Redesigning a helical minibinder against TsaE

The target was TsaE from Spirochaetaceae, a tRNA threonylcarbamoyladenosine biosynthesis protein: MKIICKTHDETFNIGLKLGAKVKPGQIITLNGDLGAGKTVLAKGIGQSLEVKEDITSPTYNIICEYSGKIPYYHMDLYRISDYDEFEMLGVDHLLFGEGVTVIEWSERIQEYLPDDIIKIVINVDSDNNRILNIQGVEI

The starting design was a minibinder of 69 residues: MSEEERERYRRIRHKLFLIMRKIVEEIREIIESPNISEEERERYKEIREELREIYKELREEITKKIREN

Co-folded model of the target and the binder:
């Protein structure tokens, strides 16, 4: 499905709707260029899950773990070259735990992810709108 | 080991991940069912945690195997 967001608040609200639909163990892949609104979307998901902590980009830490009504994990695989390196982190068990995982730069391990994931790509158009392409959920 | 054998272990590790994910999902459905007692619910929670620990051990052993000559 394709959704056009003209403001940061609209992108955040899409995150709220996504967070209301996710179940324990849900994997969400979140891709797009720098400044496209990935963190805004991740914050919306987190708020729907009642995360009180400030949600920030995990690029340098690779993974951030948050507490909400269910656990919320935010991964950025920019520094990971392949699935073997991902396995060395020892965090793959979080992907079938009781929480929801958002993965940026998921193409590093895309072929190893299960089929029942939510896939999101955020692009910016020539009018500076955010174009969200969402697969694997109806909101 | 050969690269073919190493790739076979990678596929086994991946299948293990997918199977464990399905099992945990089914256990969650049982735990959330209104048809079981609180004692049964707690027993399934314990089984779930034991399975997670077994998965971690198996994954680590398979990964070690992949990295050996």
């Amino acid at each position: 499905m394709k959704i056009i967001c003209k403001t940061h608040d609209e992108t955040f609200n899409i995150g709220l709707k996504l967070g209301a639909k996710v179940k324990p163990g849900q994997i969400i892949t979140l891709n797009g260029d720098l400044g496209a609104g990935k963190t805004v979307l991740a914050k919306g998901i987190g708020q729907s899950l009642e995360v009180k902590e400030d949600i920030t980009s995990p690029t340098y830490n690779i993974i951030c773990e948050y507490s909400g009504k269910i656990p919320y994990y935010h991964m950025d695989l920019y520094r990971i070259s392949d699935y073997d390196e991902f396995e060395m982190l020892g965090v793959d068990h979080l992907l079938f735990g009781e929480g929801v995982t958002v993965i940026e730069w998921s193409e590093r391990i895309q072929e190893y992810l299960p089929d029942d994931i939510i896939k999101i790509v955020i692009n910016v158009d020539s009018d500076n709108n955010r174009i969200l392409n969402i697969q694997g959920v109806e909101i | 080991m050969s690269e073919e054998e190493r790739e076979r272990y990678r596929r086994i590790r991946h299948k293990l991940f997918l199977i464990m994910r399905k099992i945990v999902e089914e256990i969650r459905e049982i735990i959330e069912s209104p048809n079981i007692s609180e004692e049964e619910r707690e027993r399934y929670k314990e089984i779930r945690e034991e399975l997670r620990e077994i998965y971690k051990e198996l994954r680590e052993e398979i990964t070690k195997k992949i990295r050996e000559n």

The site on TsaE combined a nonpolar patch, formed by Leu95, Phe96 and Pro114, with the rings of Tyr83, His93 and Tyr112 and the acids Asp84, Glu87, Asp92 and Glu98. The binder met it with two helices. The first laid Phe17, Met20 and Val24 on the patch, the second contributed Tyr55, and both offered arginines to the acids.

Every structure here was predicted, and every effect on binding came from a model's assessment of the interface, with nothing measured. In each round, a script made one or more swaps in the best design so far, the incumbent.

The first round put leucine in place of Arg52, on the binder's second helix, and was predicted to be harmless but no help. The arginine had formed a salt bridge with target Glu98, whereas leucine rested against target Phe96. The nonpolar contact may have roughly repaid the lost charge pair. The starting design remained the incumbent.

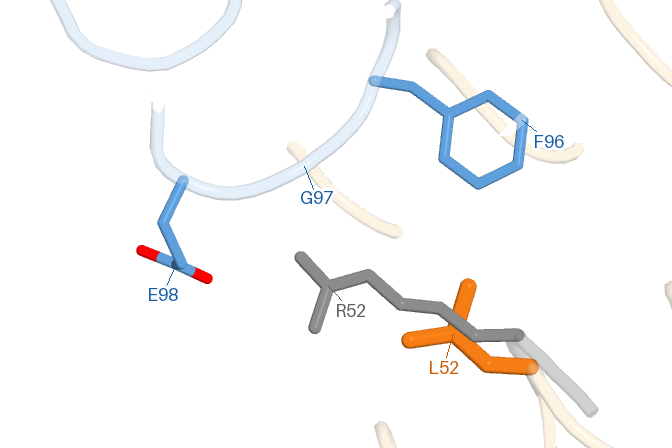
Leucine (orange) in place of binder Arg52 (gray), with target Phe96, Gly97 and Glu98 in blue. Dashes in these pictures mark polar contacts in a single prediction; the text follows the consensus of the predictions, so the two can differ.

With tryptophan in place of Arg21, on the first helix, the modelled interaction got stronger. Arginine had lain against target Phe96 and Pro114, hydrogen bonded to the backbone of Gly25 and Leu95, and paired with Asp116. Tryptophan gave up those polar links and covered target Ile27, Leu95, Phe96, Pro114 and Ile117. Its broad ring probably suited this greasy surface better than a charged group did. The swap was kept.

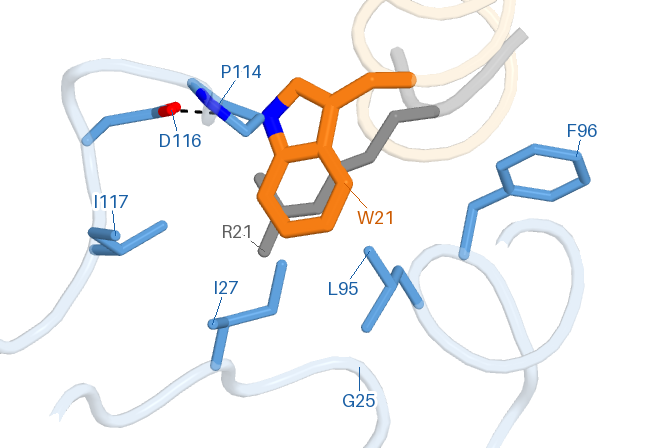
Tryptophan in place of binder Arg21, among target Ile27, Leu95, Phe96, Pro114 and Asp116.

Aspartate in place of Arg67, near the end of the second helix, was computed to be unfavorable and was dropped. The arginine had leaned on target Met88, while the shorter aspartate found no lasting partner. Bringing a negative charge toward an acidic site may have added to the cost.

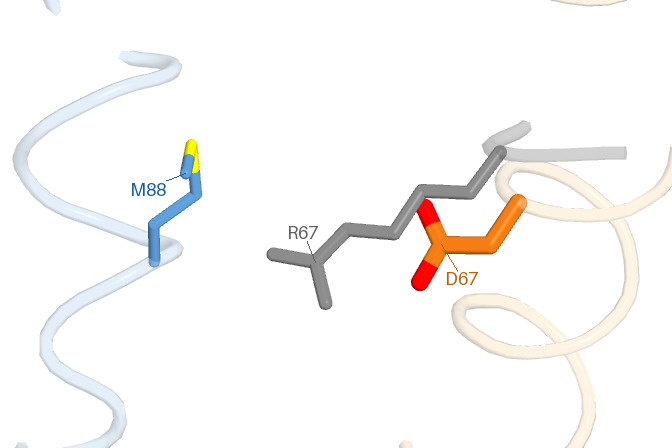
Aspartate in place of binder Arg67, with target Met88.

Next came arginine in place of Lys56, on the same helix, which left the modelled interaction about the same. Lysine had touched target His93, and arginine made no consistent contact, suggesting that this touch mattered little. The incumbent kept its lysine.

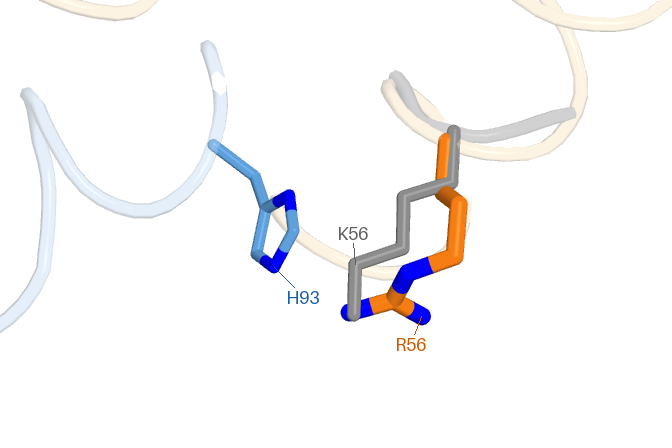
Arginine in place of binder Lys56, with target His93.

Leucine in place of His14, on the first helix, was predicted to destabilize the complex severely. Histidine had sat against target Tyr83 and Tyr112 and hydrogen bonded to the backbone of Tyr112. With leucine, the binder could not be placed reliably, leaving no new contacts to interpret. A leucine side chain cannot hydrogen bond, which is a plausible cause. His14 stayed.

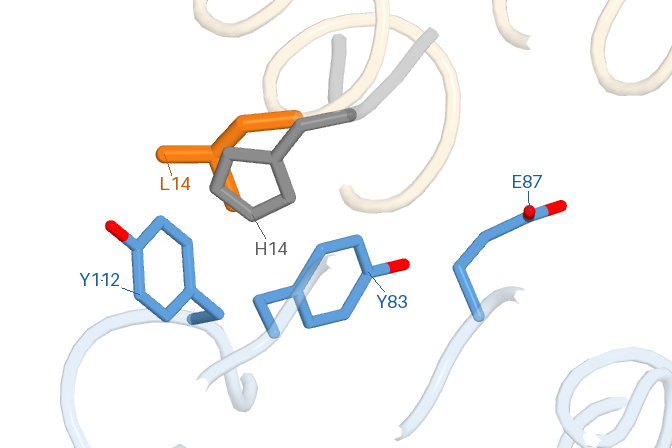
Leucine in place of binder His14, with target Tyr83, Glu87 and Tyr112.

One turn along the helix, lysine in place of Phe17 was computed to be highly unfavorable. The phenylalanine had nestled against target Asp92, Leu95, Phe96 and Pro114, and the lysine variant had no trustworthy bound arrangement. Burying a charge on this mostly nonpolar surface was probably too costly, even with an acid nearby. The swap was discarded.

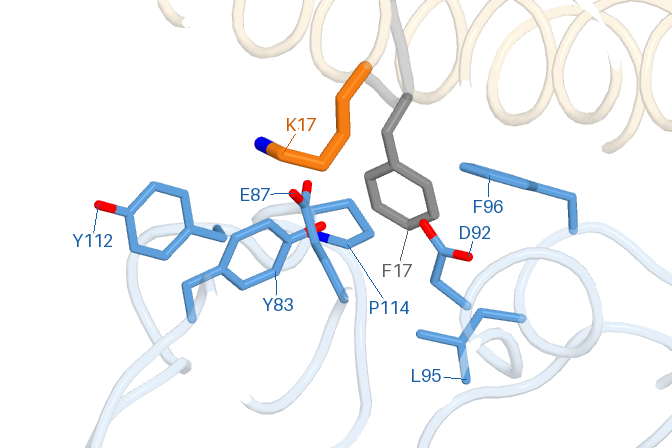
Lysine in place of binder Phe17, with target Asp92, Leu95, Phe96 and Pro114.

The following round tried asparagine in place of His14, and it was far inferior by the score. Where histidine had engaged target Tyr83 and Tyr112, the prediction again left the binder's position uncertain. Asparagine can hydrogen bond, so polarity alone seemed insufficient, and its short side chain may have lacked the reach. The incumbent stood.

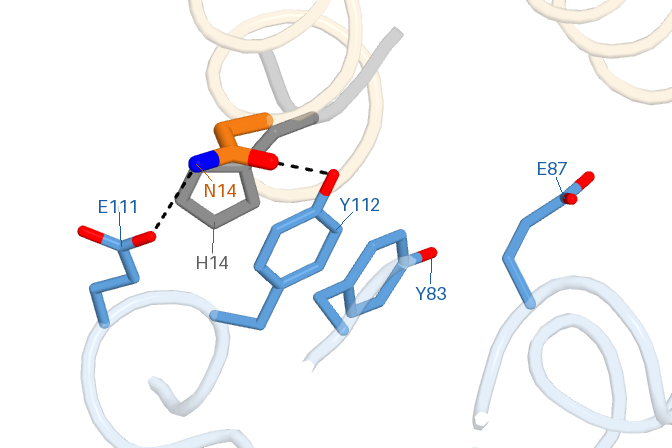
Asparagine in place of binder His14, with target Tyr83, Glu87, Glu111 and Tyr112.

Phenylalanine in place of Arg52 was predicted to stabilize the complex and joined Trp21 in the incumbent. The arginine had been pairing with target Glu98, touching Phe96 and hydrogen bonding to the Phe96 backbone. The new ring lay against both His93 and Phe96 of the target. Leucine, tried on an earlier design, had reached only Phe96 and broken even, so the wider aromatic surface may have made the salt bridge worth trading.

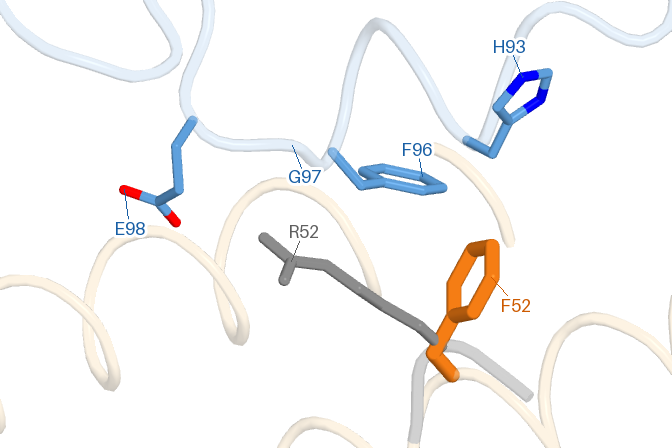
Phenylalanine in place of binder Arg52, with target His93, Phe96, Gly97 and Glu98.

With glutamine in place of Arg28, on the first helix, the modelled interaction got much weaker. Arginine had rested on target Pro24, hydrogen bonded to the backbone of Pro24 and Gly97, and formed a salt bridge with Glu98. Glutamine only grazed Pro24 and Glu98. Binder Arg48 settled against that glutamate and binder Glu32 no longer held a like charge near it, but these shifts apparently could not replace the network made by a long, charged hydrogen bond donor. Arg28 was retained.

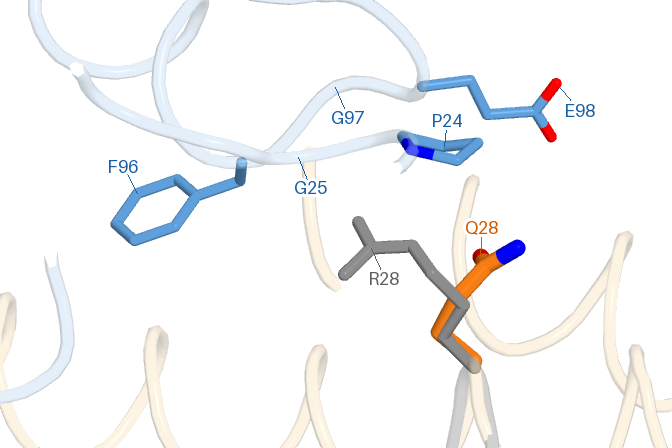
Glutamine in place of binder Arg28, with target Pro24, Gly97 and Glu98.

Histidine in place of Arg13, earlier on that helix, was predicted to be very harmful and was set aside. The arginine had formed a salt bridge with target Asp84 and lain along Glu87. The variant gave no dependable complex, perhaps because a shorter, mostly neutral side chain could not hold on to Asp84.

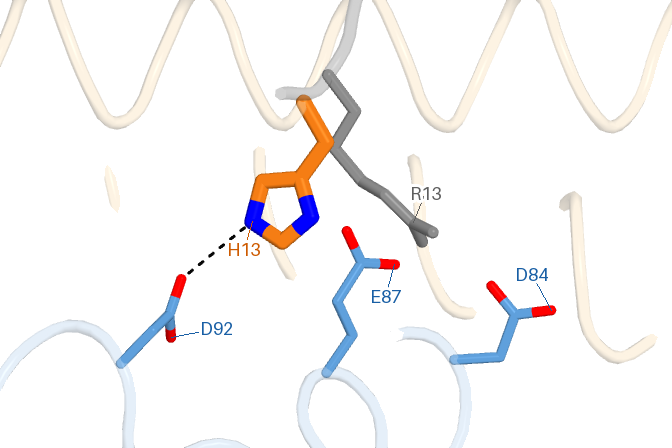
Histidine in place of binder Arg13, with target Asp84, Glu87 and Asp92.

Valine in place of Phe17 was computed to be favorable and was carried forward. The ring had covered target Leu95, Phe96 and Pro114, but valine met Tyr83 and Tyr112 instead. Its neighbors changed partners too. Binder Arg13 traded contact with target Glu87 for Tyr83, while binder His14 left Tyr83 and moved its hydrogen bond from the backbone of target Tyr112 to that of Glu111. A smaller residue that, unlike lysine, stayed nonpolar may have let this stretch of helix seat more comfortably.

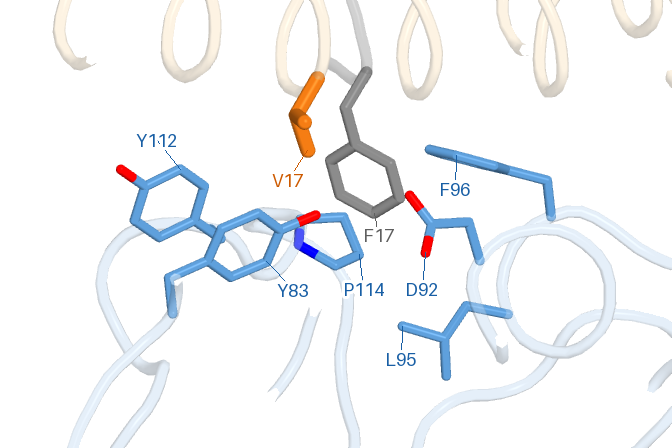
Valine in place of binder Phe17, with target Tyr83, Leu95, Phe96, Tyr112 and Pro114.

On the second helix, lysine in place of Arg59 was superior by the score and entered the incumbent. Lysine preserved the salt bridges to target Glu87 and Asp92 and added a hydrogen bond to Tyr83. Nearby, binder Leu18 gained contact with target Tyr112, and binder Val17 lost touch with Tyr83. Adding a bond without giving up the charge could explain the gain.

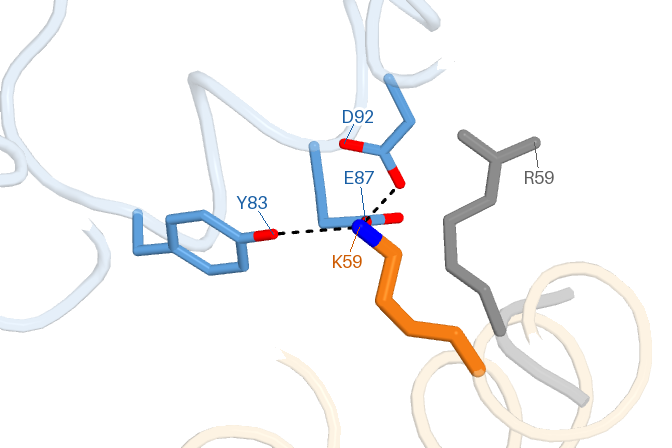
Lysine in place of binder Arg59, with target Tyr83, Glu87 and Asp92.

Glutamine in place of His14 was predicted to be harmless, with no clear gain, so the incumbent did not change. Like histidine, it touched target Glu111 and Tyr112 and hydrogen bonded to the Glu111 backbone. Glutamine can hold a donor about as far out as histidine does, which may distinguish it from leucine and asparagine, although those were tested before the local contacts shifted.

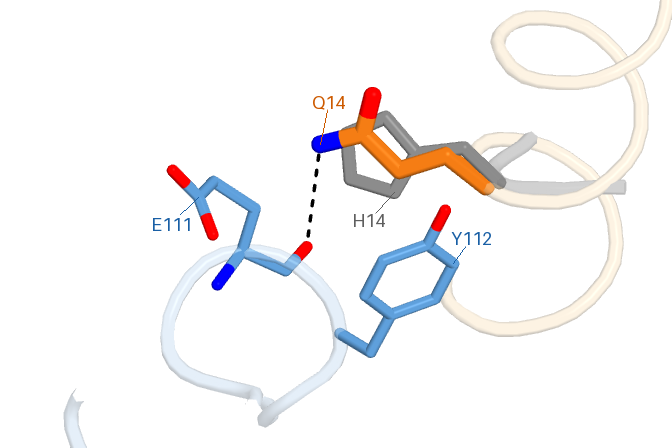
Glutamine in place of binder His14, with target Glu111 and Tyr112.

The next round combined glutamine in place of His14, lysine in place of Glu26 and glutamine in place of Thr63. The modelled interaction got stronger, and all three were kept. Gln14 again reproduced the histidine's contacts, and binder position 26 had no steady partner before or after. On the second helix, Thr63 had only brushed target Glu87, whereas the longer Gln63 lay against it and formed a hydrogen bond. Binder Arg13 also gained a hydrogen bond to target Tyr112. The new bonds and a more positive binder may both have helped, but no single swap could be credited.

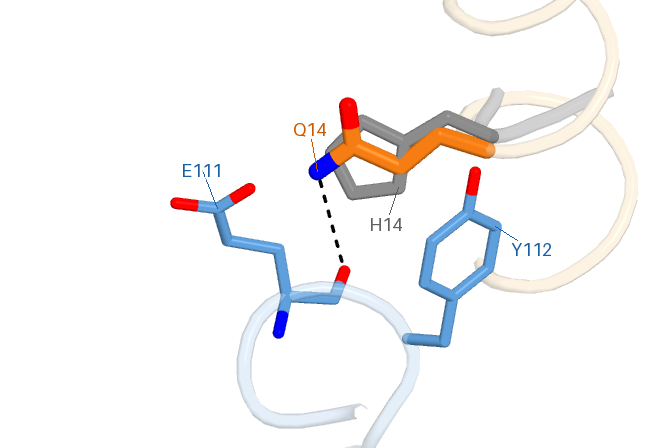
Glutamine in place of binder His14 within the combined swaps, with target Glu111 and Tyr112.

Another round brought histidine in place of Trp21, serine in place of Val24 and phenylalanine in place of Arg67. Together they were predicted to destabilize the complex, and none was adopted. His21 kept the tryptophan's contacts with target Phe96 and Pro114, and the hydrogen bond it had by then to the Tyr112 backbone, but lost Ile27 and Leu95. Ser24 scarcely reached target Phe96, where valine had packed. Phe67 exchanged a salt bridge with target Glu87 for contact with Asp84 and Met88. Among other shifts, binder Lys59 lost its bond to target Tyr83, and binder Glu25 came near target Asp116. Thinner coverage of the nonpolar patch may have contributed, though the effects could not be separated.

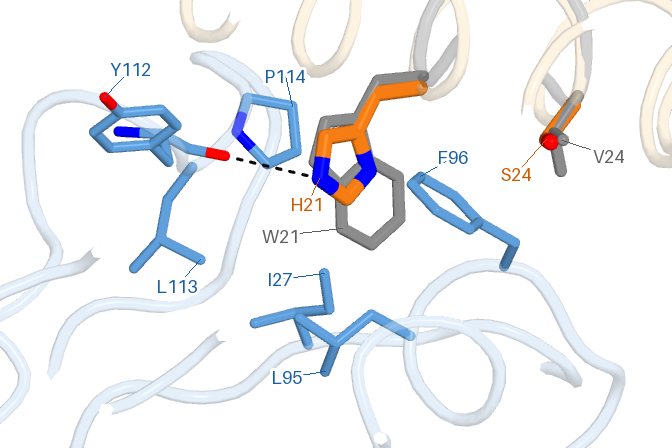
Histidine in place of binder Trp21 and serine in place of binder Val24, with target Ile27, Leu95, Phe96, Tyr112 and Pro114.

Tyrosine in place of Arg13 was computed to be strongly unfavorable and was rejected. It lay against target Tyr83 and Tyr112 but lacked the arginine's salt bridge to Asp84 and hydrogen bond to Tyr112. On the other helix, binder Phe52 and Tyr55 lost contact with target Asp92, and Phe52 also left His93. Taken with the histidine result, this suggested that a ring could not stand in for a long, positive side chain here.

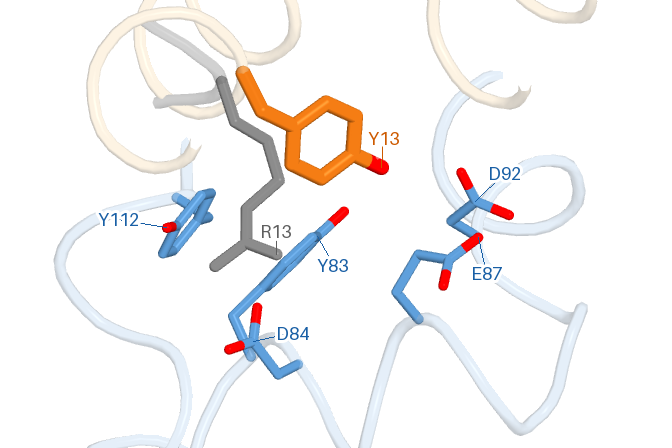
Tyrosine in place of binder Arg13, with target Tyr83, Asp84, Glu87, Asp92 and Tyr112.

The best design overall was the incumbent from round fourteen: MSEEERERYRRIRQKLVLIMWKIVEKIREIIESPNISEEERERYKEIREELFEIYKELKEEIQKKIREN

It differed from the start by Gln14, Val17, Trp21, Lys26, Phe52, Lys59 and Gln63. It was far superior to the starting design by the score, and its interface was predicted with confidence.

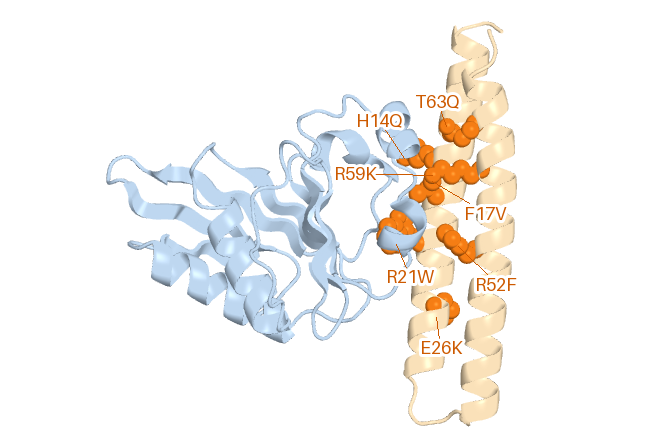
The final complex, with the target in pale blue, the binder in pale orange and the side chains that differ from the start as orange spheres.

Over the target's nonpolar patch, the predictions favored broad aromatic side chains: tryptophan at binder position 21 across Ile27, Leu95, Phe96 and Pro114, and phenylalanine at 52 against His93 and Phe96. Binder Met20, Val24 and Tyr55 completed that cover, though none was varied alone. Binder position 17 did best with a small nonpolar valine beside target Tyr112, and position 14 suited histidine or glutamine, donors able to reach the target backbone.

Toward the target's acids, the predictions favored long, positive side chains on the binder: Arg13 for Asp84, Arg28 for Glu98 and the nearby backbone, and Lys59 for Glu87 and Asp92, with binder Gln63 and Arg67 also engaging Glu87. They argued against lysine at 17, leucine or asparagine at 14, an acid at 67, and neutral replacements for the arginines at 13 and 28.